Designing a minibinder for a DUF4256 protein

The starting design is a 94-residue minibinder that lays its second strand across a DUF4256 domain-containing protein from Anaerococcus.

Target sequence: MENHDKEFIDKLEKRFKENMDRHPSIKWDFVKSSILNDPDLYDAIYAMEETGGEPDLVDLEIFKGLVYVDLADKSPTGRRSLCYDKKARQARKENPPASSVEEEIGEFGIKLLSEDKYIALAEIATFDTKTTSWIKTPEDIRAKGGALFAGRRFDRVFVYYNSPESYYKDRGFRVYIQI

Starting binder sequence: DEDDNPQIVIWVENEDEDFREMIFEEVVAFYDSLLEEGEYSEEDFQIMPSREPGSITILIELLTDNEKLLQKGIDFAERLEKKYGPGIVTWKVV

The predicted pose of the binder on its target:
């Protein structure tokens, strides 16, 4: 294992062990082996970390298995100021962003949190206290011209919509991947 | 860095869920009218509700430092409270 890979894996191990309430019965050796034996999984988690996220393992039944999810309080700036999807980006007449949330996700096979998954994660970790995140928008809402976002204020989750064309410097997105 | 722009919080309290939702829709309609006028966009403010039994908390976050927009929001919140009464609608700037 190269020194670069060792530093990355050691960082994940430290975060994992410091946050055992996210995965109470899971052994790090199992997680480490899963990551090292799956190059696509390795690359996805590495990309979360390198872009400024704080990926960690989550064992919640709503995910139907173990997931790695970015639990940094604030999404990194490189994942902010994006509209929701390609159609919205191409429809903007003024100041189109260079990319969109769904275009970024489609490149790596990672997933947006749905509303129910976002809420479940918010019960075990604190994030988006000053940012908001685009979340997976149901098809019927998107067809009517909306896209969902969420945030945490007053220790409560707030969920609402804006047009999919909108963007804001403190609105980003959060992703997860099955392990 | 994240901005500490002002927020307007509106609390709507009533036992009737449909009545609370009607008041929330009135709040949304006011801010939609600001968008329709063309001076503001969804990049200037965001609305986020949170619901509990008997209440809706409506958070209006300013996304820019805009005193005129803040004053329009304050004026509306005052009118809303006057219309429904302080036992149903209260509000604060934070």
């Amino acid at each position: 294992m190269e020194n670069h890979d060792k530093e990355f894996i050691d960082k994940l191990e430290k975060r994992f062990k410091e946050n055992m309430d996210r995965h109470p019965s899971i052994k790090w050796d199992f997680v480490k082996s899963s990551i090292l034996n799956d190059p696509d999984l390795y690359d996805a988690i590495y990309a979360m970390e390198e872009t400024g996220g704080e990926p960690d393992l989550v064992d919640l039944e709503i995910f139907k298995g173990l997931v790695y999810v970015d639990l940094a309080d604030k999404s990194p700036t490189g994942r902010r100021s994006l509209c929701y999807d390609k159609k919205a980006r191409q429809a903007r007449k003024e100041n189109p962003p260079a990319s969109s949330v769904e275009e970024e996700i489609g490149e790596f096979g990672i997933k947006l949190l749905s509303e129910d998954k976002y809420i479940a994660l918010a019960e075990i970790a604190t994030f988006d206290t000053k940012t908001t995140s685009w979340i997976k928008t149901p098809e019927d809402i998107r067809a009517k011209g909306g896209a969902l976002f969420a945030g945490r204020r007053f220790d409560r989750v707030f969920v609402y919509y804006n047009s999919p064309e909108s963007y804001y410097k403190d609105r980003g997105f959060r992703v997860y991947i099955q392990i | 860095d994240e901005d500490d722009n002002p927020q307007i919080v509106i609390w709507v309290e009533n036992e009737d869920e449909d009545f609370r939702e009607m008041i929330f829709e009135e709040v949304v309609a006011f801010y939609d009218s600001l968008l329709e006028e063309g001076e503001y966009s969804e990049e200037d403010f965001q609305i986020m509700p949170s619901r509990e039994p008997g209440s809706i908390t409506i958070l209006i976050e300013l996304l820019t430092d805009n005193e005129k927009l803040l004053q329009k929001g304050i004026d509306f919140a005052e009118r809303l409270e006057k219309k429904y009464g302080p036992g149903i609608v209260t509000w604060k700037v934070v």

Binder residues 46 to 52 run over a patch of target strands bearing the aromatic rings of Phe149, Phe158 and Tyr160. The binder's acidic N-terminal loop meets target Lys74, Arg80, Lys130 and Lys169, while binder Glu42 reaches target Ser163. All structures and changes in binding described here come from computation, with none measured in the laboratory.

Each design is made from the current lead, initially the starting design, and compared with it. Only substitutions from an improved design are carried forward.

Q: Binder Pro49, in the second strand, rests against target Tyr160. Is Pro49Leu a predicted gain, loss or wash?

A: A wash. Leu49 keeps that contact and forms a backbone hydrogen bond with target Val159. Elsewhere, binder Glu43 loses its salt bridge to target Arg92 and binder Glu42 slips off target Asn162, which may offset any benefit.

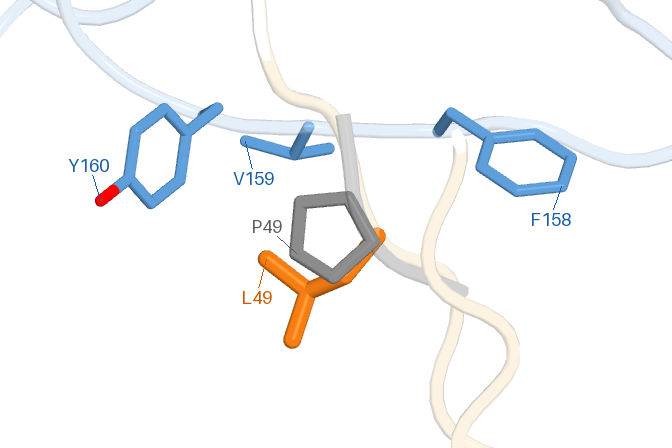
Pro49Leu is shown with the old side chain in gray, the new one in orange, and target Phe158, Val159 and Tyr160 in blue. Here and below, any dashes link polar atoms that lie close in one sampled model; the description keeps to bonds found in a majority of the models.

Q: Binder Gln46 touches target Phe149 and hydrogen-bonds to Arg171. Binder Met48 lies against target Phe149, Arg153 and Phe158, and binder Leu59 against target Arg153 and Phe154. Are Gln46Met, Met48Arg and Leu59Val together expected to enhance or reduce affinity?

A: They are expected to reduce it sharply. The binder can no longer be placed reliably on the target. Putting a positive charge among aromatic rings and beside target Arg153 is a plausible cause, but the three effects cannot be separated.

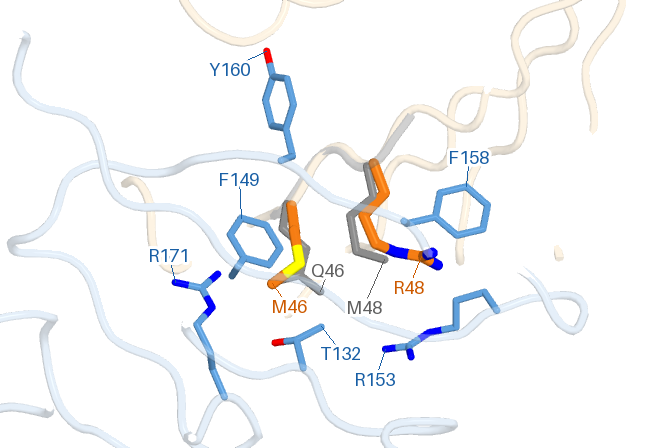
Met48Arg and Gln46Met are overlaid on the earlier design's pose, near target Phe149, Arg153, Phe158 and Arg171.

Q: Binder Phe24, in the first helix, leans on target Tyr160. Does Phe24Tyr leave predicted binding unchanged?

A: No, predicted binding goes down. Tyr24 only grazes the target ring, perhaps because its added hydroxyl is hard to accommodate without shifting the side chain.

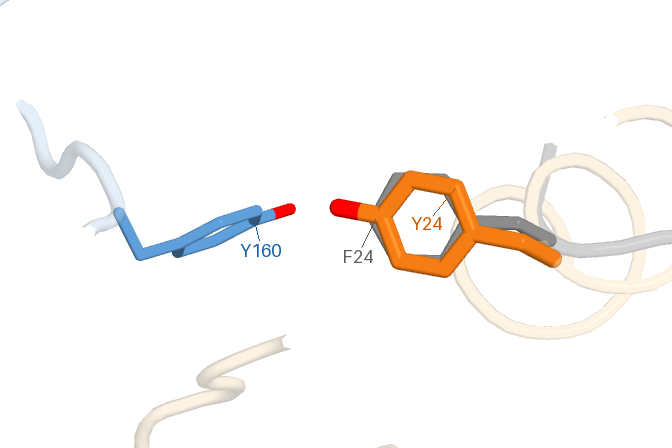
Phe24Tyr is shown beside target Tyr160.

Q: Binder Glu52, in the second strand, lies against target Arg156 and forms a salt bridge with it. Is Glu52Gln a predicted improvement over the current lead?

A: No, it is on par. Gln52 stays against the arginine and hydrogen-bonds to it, suggesting that a neutral polar partner serves about as well as a charged one.

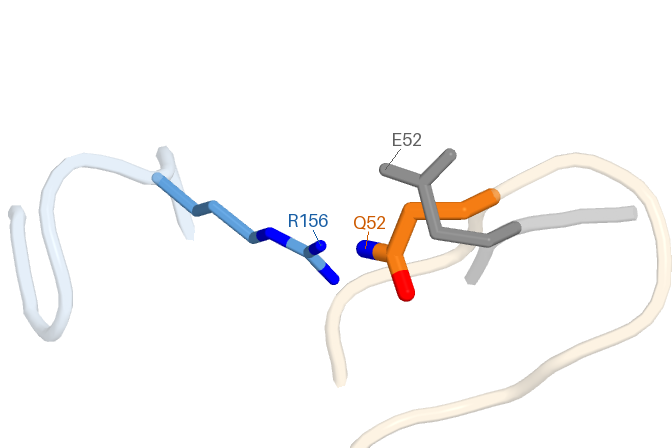
Glu52Gln is shown beside target Arg156.

Q: Binder Ser50, in the same strand, touches target Phe158. In modelled binding, is Ser50Gln an improvement or a regression?

A: Neither. The longer Gln50 reaches target Arg156 as well as Phe158, but the extra contact may only repay the cost of ordering a flexible side chain.

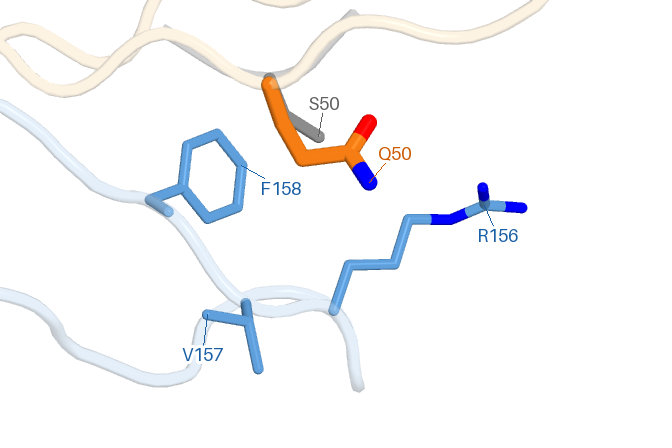
Ser50Gln is shown with target Arg156, Val157 and Phe158.

Q: Pro49Trp replaces the binder proline that sits against target Tyr160. Which way does predicted affinity move?

A: Steeply downward. Trp49 still touches target Tyr160 and forms the backbone bond to Val159, and binder Glu42 gains a backbone hydrogen bond to target Tyr168. These contacts do not explain the loss, though the bulky ring may strain the fit.

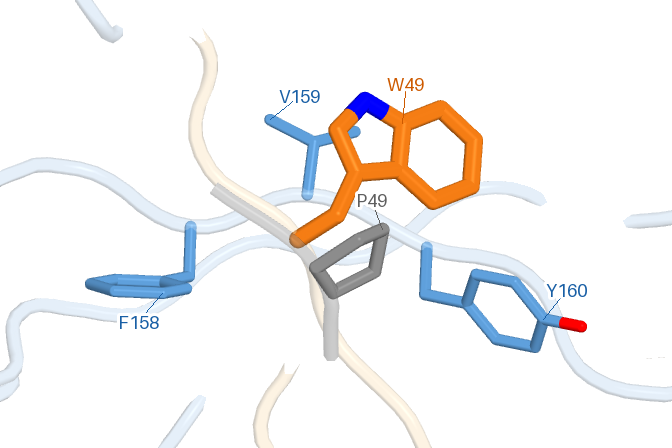
Pro49Trp is shown with target Phe158, Val159 and Tyr160.

Q: Binder Gln7, in the first strand, just brushes target Phe154. Is Gln7Ile a computed gain, loss or wash?

A: A gain, and this design becomes the current lead. Ile7 itself only skims target Arg153, but binder Asn5 now hydrogen-bonds to target Tyr168 and binder Val94 meets target Phe154. The benefit may be indirect, since isoleucine favors strands and could steady the binder's sheet.

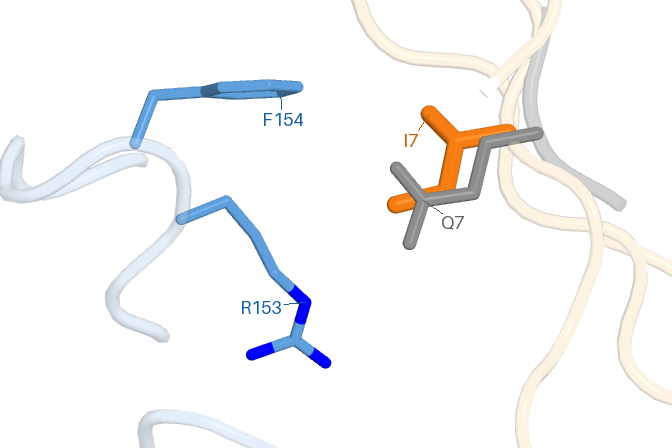
Gln7Ile is shown with target Arg153 and Phe154.

Q: Binder Pro49 still lies against target Tyr160. Is Pro49Val expected to enhance or reduce affinity?

A: It is expected to enhance it, and Val49 joins Ile7 in the current lead. Val49 forms the backbone bond to target Val159, although its packing against target Tyr160 fades, as does that of binder Val94 against target Phe154. Leucine and tryptophan make the same bond without a gain, so the likelier advantage is valine's compact, beta-branched shape, which suits a strand.

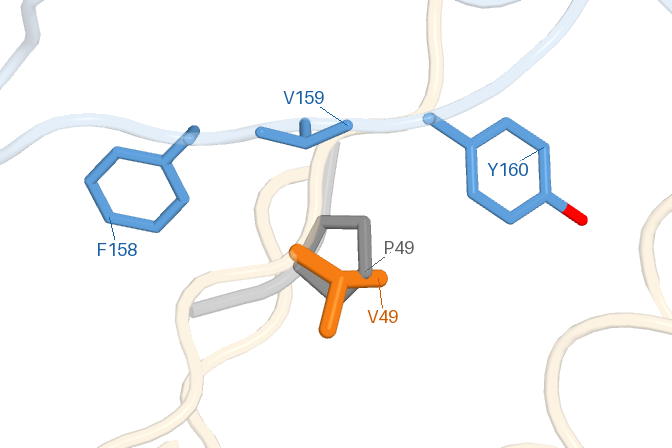
Pro49Val is shown with target Phe158, Val159 and Tyr160.

Q: Binder Ile47, in the second strand, also contacts target Tyr160. Does Ile47Thr leave predicted binding unchanged?

A: Yes, essentially unchanged. Thr47 keeps the contact, and farther away binder Asp1 settles against target Lys169. Both residues are beta-branched, so shape may matter more here than hydrophobicity.

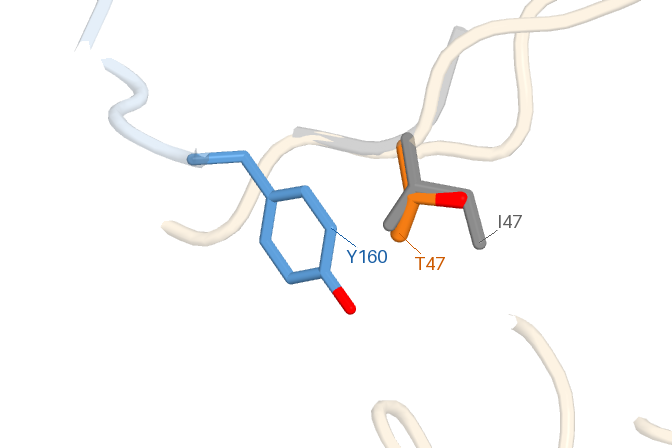
Ile47Thr is shown beside target Tyr160.

Q: Binder Ser50 now hydrogen-bonds to the backbone of target Val157 while touching Phe158. Binder Glu52 and Val94 only graze target Arg156 and Phe154, respectively. Is the design with Ser50Ile, Glu52Ala and Val94Ile a predicted improvement over the current lead?

A: No, it is a large step backward, and no dependable bound arrangement emerges. Isoleucine at 50 cannot make a side-chain hydrogen bond and alanine at 52 removes a charge near target Arg156. Either could contribute, but no single substitution can be blamed.

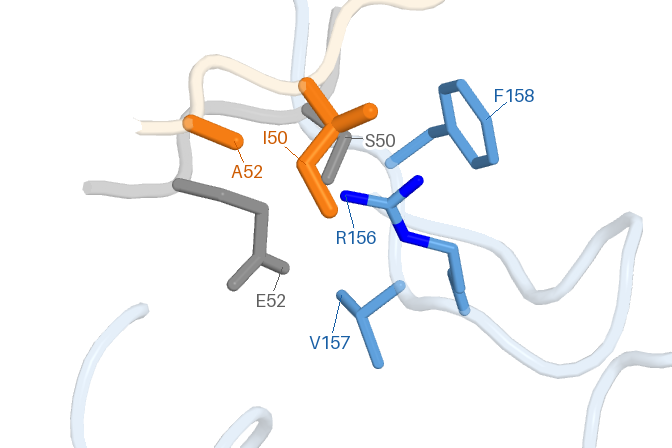
Ser50Ile and Glu52Ala are shown with target Arg156, Val157 and Phe158.

Q: Binder Glu42, in a loop, nestles against target Asn162 and Ser163. It hydrogen-bonds to that serine's side chain and backbone, and through its own backbone to target Tyr168. In modelled binding, is Glu42Leu an improvement or a regression?

A: A large regression. Leu42 touches target Asn162, Ser163 and Ser166 but makes none of those hydrogen bonds. This polar patch appears to need acceptors, which a hydrocarbon side chain cannot supply.

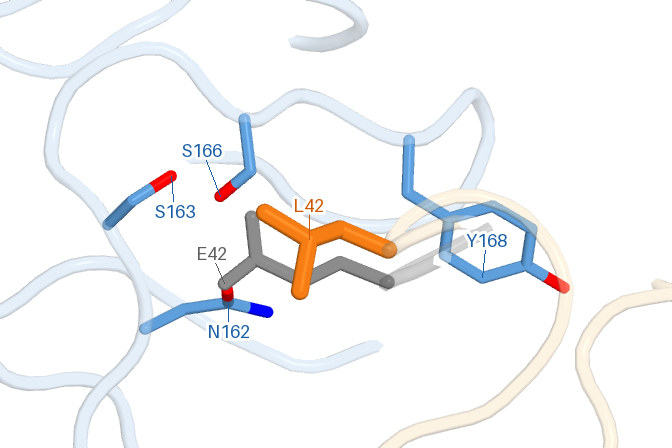
Glu42Leu is shown with target Asn162, Ser163, Ser166 and Tyr168.

Q: Binder Asp1 has no stable target contact in the current lead, and binder Val9, in the first strand, touches target Phe154. Binder Gln46 meets target Phe149 and hydrogen-bonds to Arg171. Which way does predicted affinity move with Asp1Gly, Val9Ala and Gln46Met?

A: Upward, and all three enter the current lead. Gly1 makes only glancing contacts, Ala9 stays on target Phe154, and Met46 gives up the hydrogen bond while lying against target Thr132 and Phe149. Binder Trp11 and Val94 also close on target Phe154, and binder Glu2 gains a backbone hydrogen bond to target Asp170. Fuller packing around the two phenylalanines may explain the gain, but the credit belongs to the set.

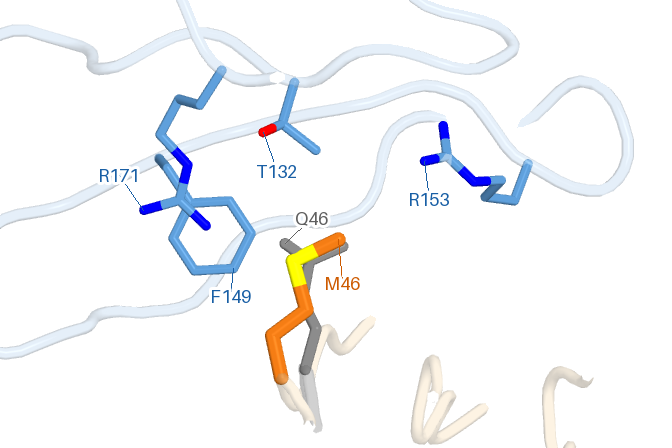
Gln46Met is shown with target Thr132, Phe149, Arg153 and Arg171.

Q: Binder Asp4, in the N-terminal loop, forms a salt bridge with target Lys130. Is Asp4Tyr a predicted gain, loss or wash?

A: A loss. Tyr4 scarcely reaches the lysine. Binder Asp3 also loses its salt bridge to target Lys169, and binder Glu2 its backbone bond to target Asp170, suggesting that Asp4 helps hold the whole loop in place.

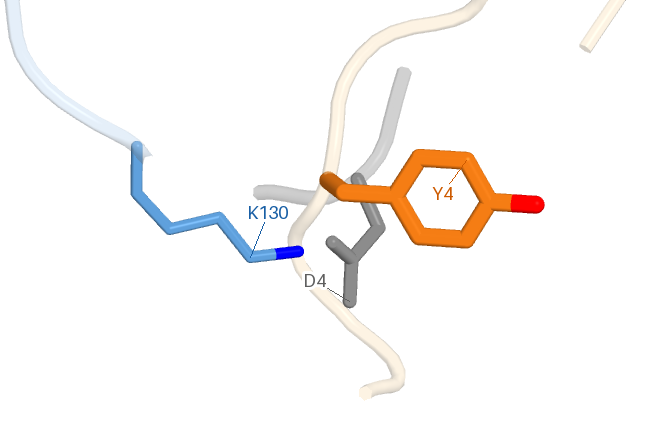
Asp4Tyr is shown beside target Lys130.

Q: Binder Met46 lies against target Thr132 and Phe149. Is Met46His expected to enhance or reduce affinity?

A: It is expected to do neither, so Met46 stays. His46 touches target Phe149 and restores the hydrogen bond to Arg171. Binder Met48 gains contact with target Thr132 and Gly151, while binder Phe24 leaves target Tyr160, and these trades seem to cancel.

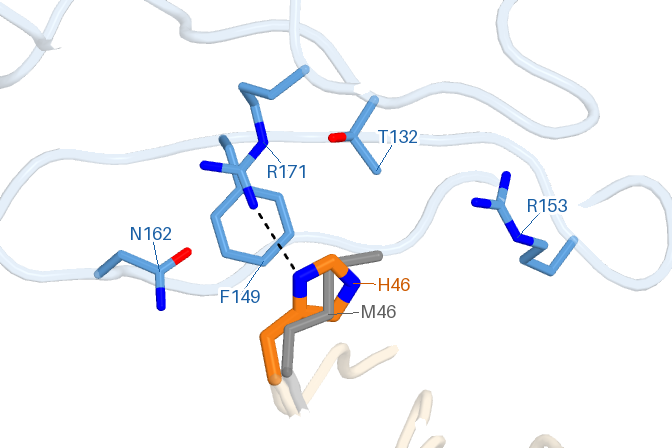
Met46His is shown with target Thr132, Phe149 and Arg171.

Q: Binder Ser50 still touches target Phe158 and bonds to the backbone of Val157. Does Ser50Asn leave predicted binding unchanged?

A: Yes, about unchanged. Asn50 preserves both interactions and adds contact with target Arg156. Together with the glutamine result, this suggests that the position accepts several polar side chains.

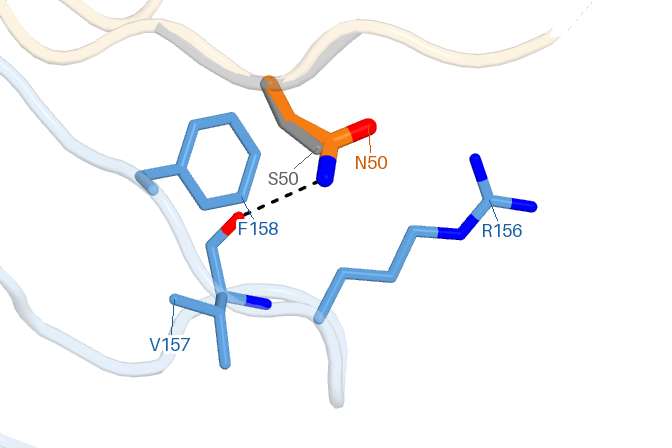
Ser50Asn is shown with target Arg156, Val157 and Phe158.

Q: Binder Gly1 brushes target Lys130, Arg153 and Asp170, binder Ile7 skims target Arg153, and binder Val49 bonds backbone to backbone with target Val159. Is restoring the starting residues through Gly1Asp, Ile7Gln and Val49Pro a predicted improvement over the current lead?

A: No, it is a step backward. Asp1 finds no lasting partner, Gln7 still skims target Arg153, and the acidic loop rearranges, with binder Asp3 replacing Asp4 at target Lys130. Pro49 touches target Tyr160 and retains the Val159 bond, so loss of that bond is not the cause. Poorer strand preference at 7 and 49 would fit the earlier single substitutions, though this design isolates neither.

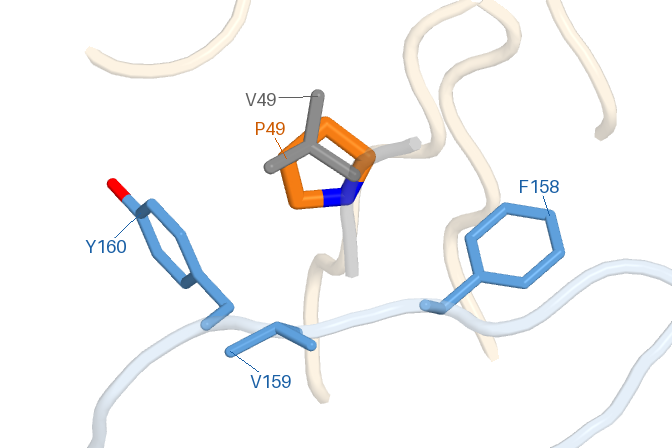
Val49Pro is shown with target Phe158, Val159 and Tyr160.

The best design overall carries Asp1Gly, Gln7Ile, Val9Ala, Gln46Met and Pro49Val. It is predicted to bind far better than the starting design, with a confidently modelled interface.

Final binder sequence: GEDDNPIIAIWVENEDEDFREMIFEEVVAFYDSLLEEGEYSEEDFMIMVSREPGSITILIELLTDNEKLLQKGIDFAERLEKKYGPGIVTWKVV

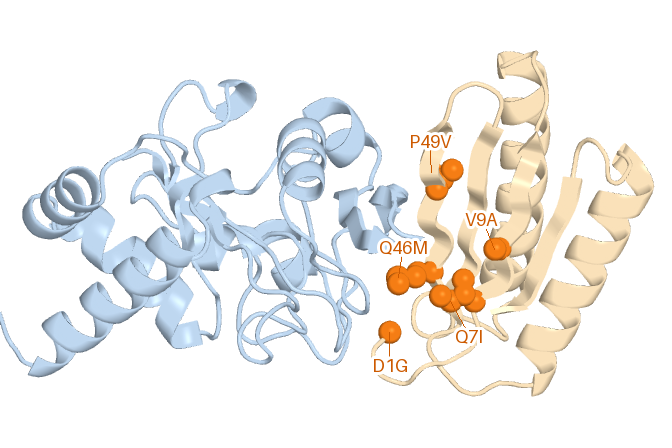
The final complex is shown with the target in pale blue, the binder in pale orange, and side chains that differ from the start as orange spheres.

The predictions favor a binder whose second strand hydrogen-bonds to the target backbone at Val157 and Val159, with nonpolar side chains covering the nearby rings. Binder Met46, Met48 and Leu59 cover target Phe149 and Phe158 between them; binder Ala9, Trp11 and Val94 gather around target Phe154; and binder Phe24 and Ile47 meet target Tyr160. Strand-forming residues are favored at binder positions 7 and 49, where isoleucine and valine each help as single substitutions. There is room for histidine at 46, threonine at 47, an amide at 50 and glutamine at 52.

Around this core, the predictions favor keeping binder Glu42 for its hydrogen bonds to target Ser163, and an acidic loop at positions 2 to 4 facing the target's positive charges. They argue against tryptophan at 49, tyrosine at 4 or 24, and leucine at 42. Arginine at 48 and isoleucine at 50 also call for caution, although each is seen only alongside other substitutions.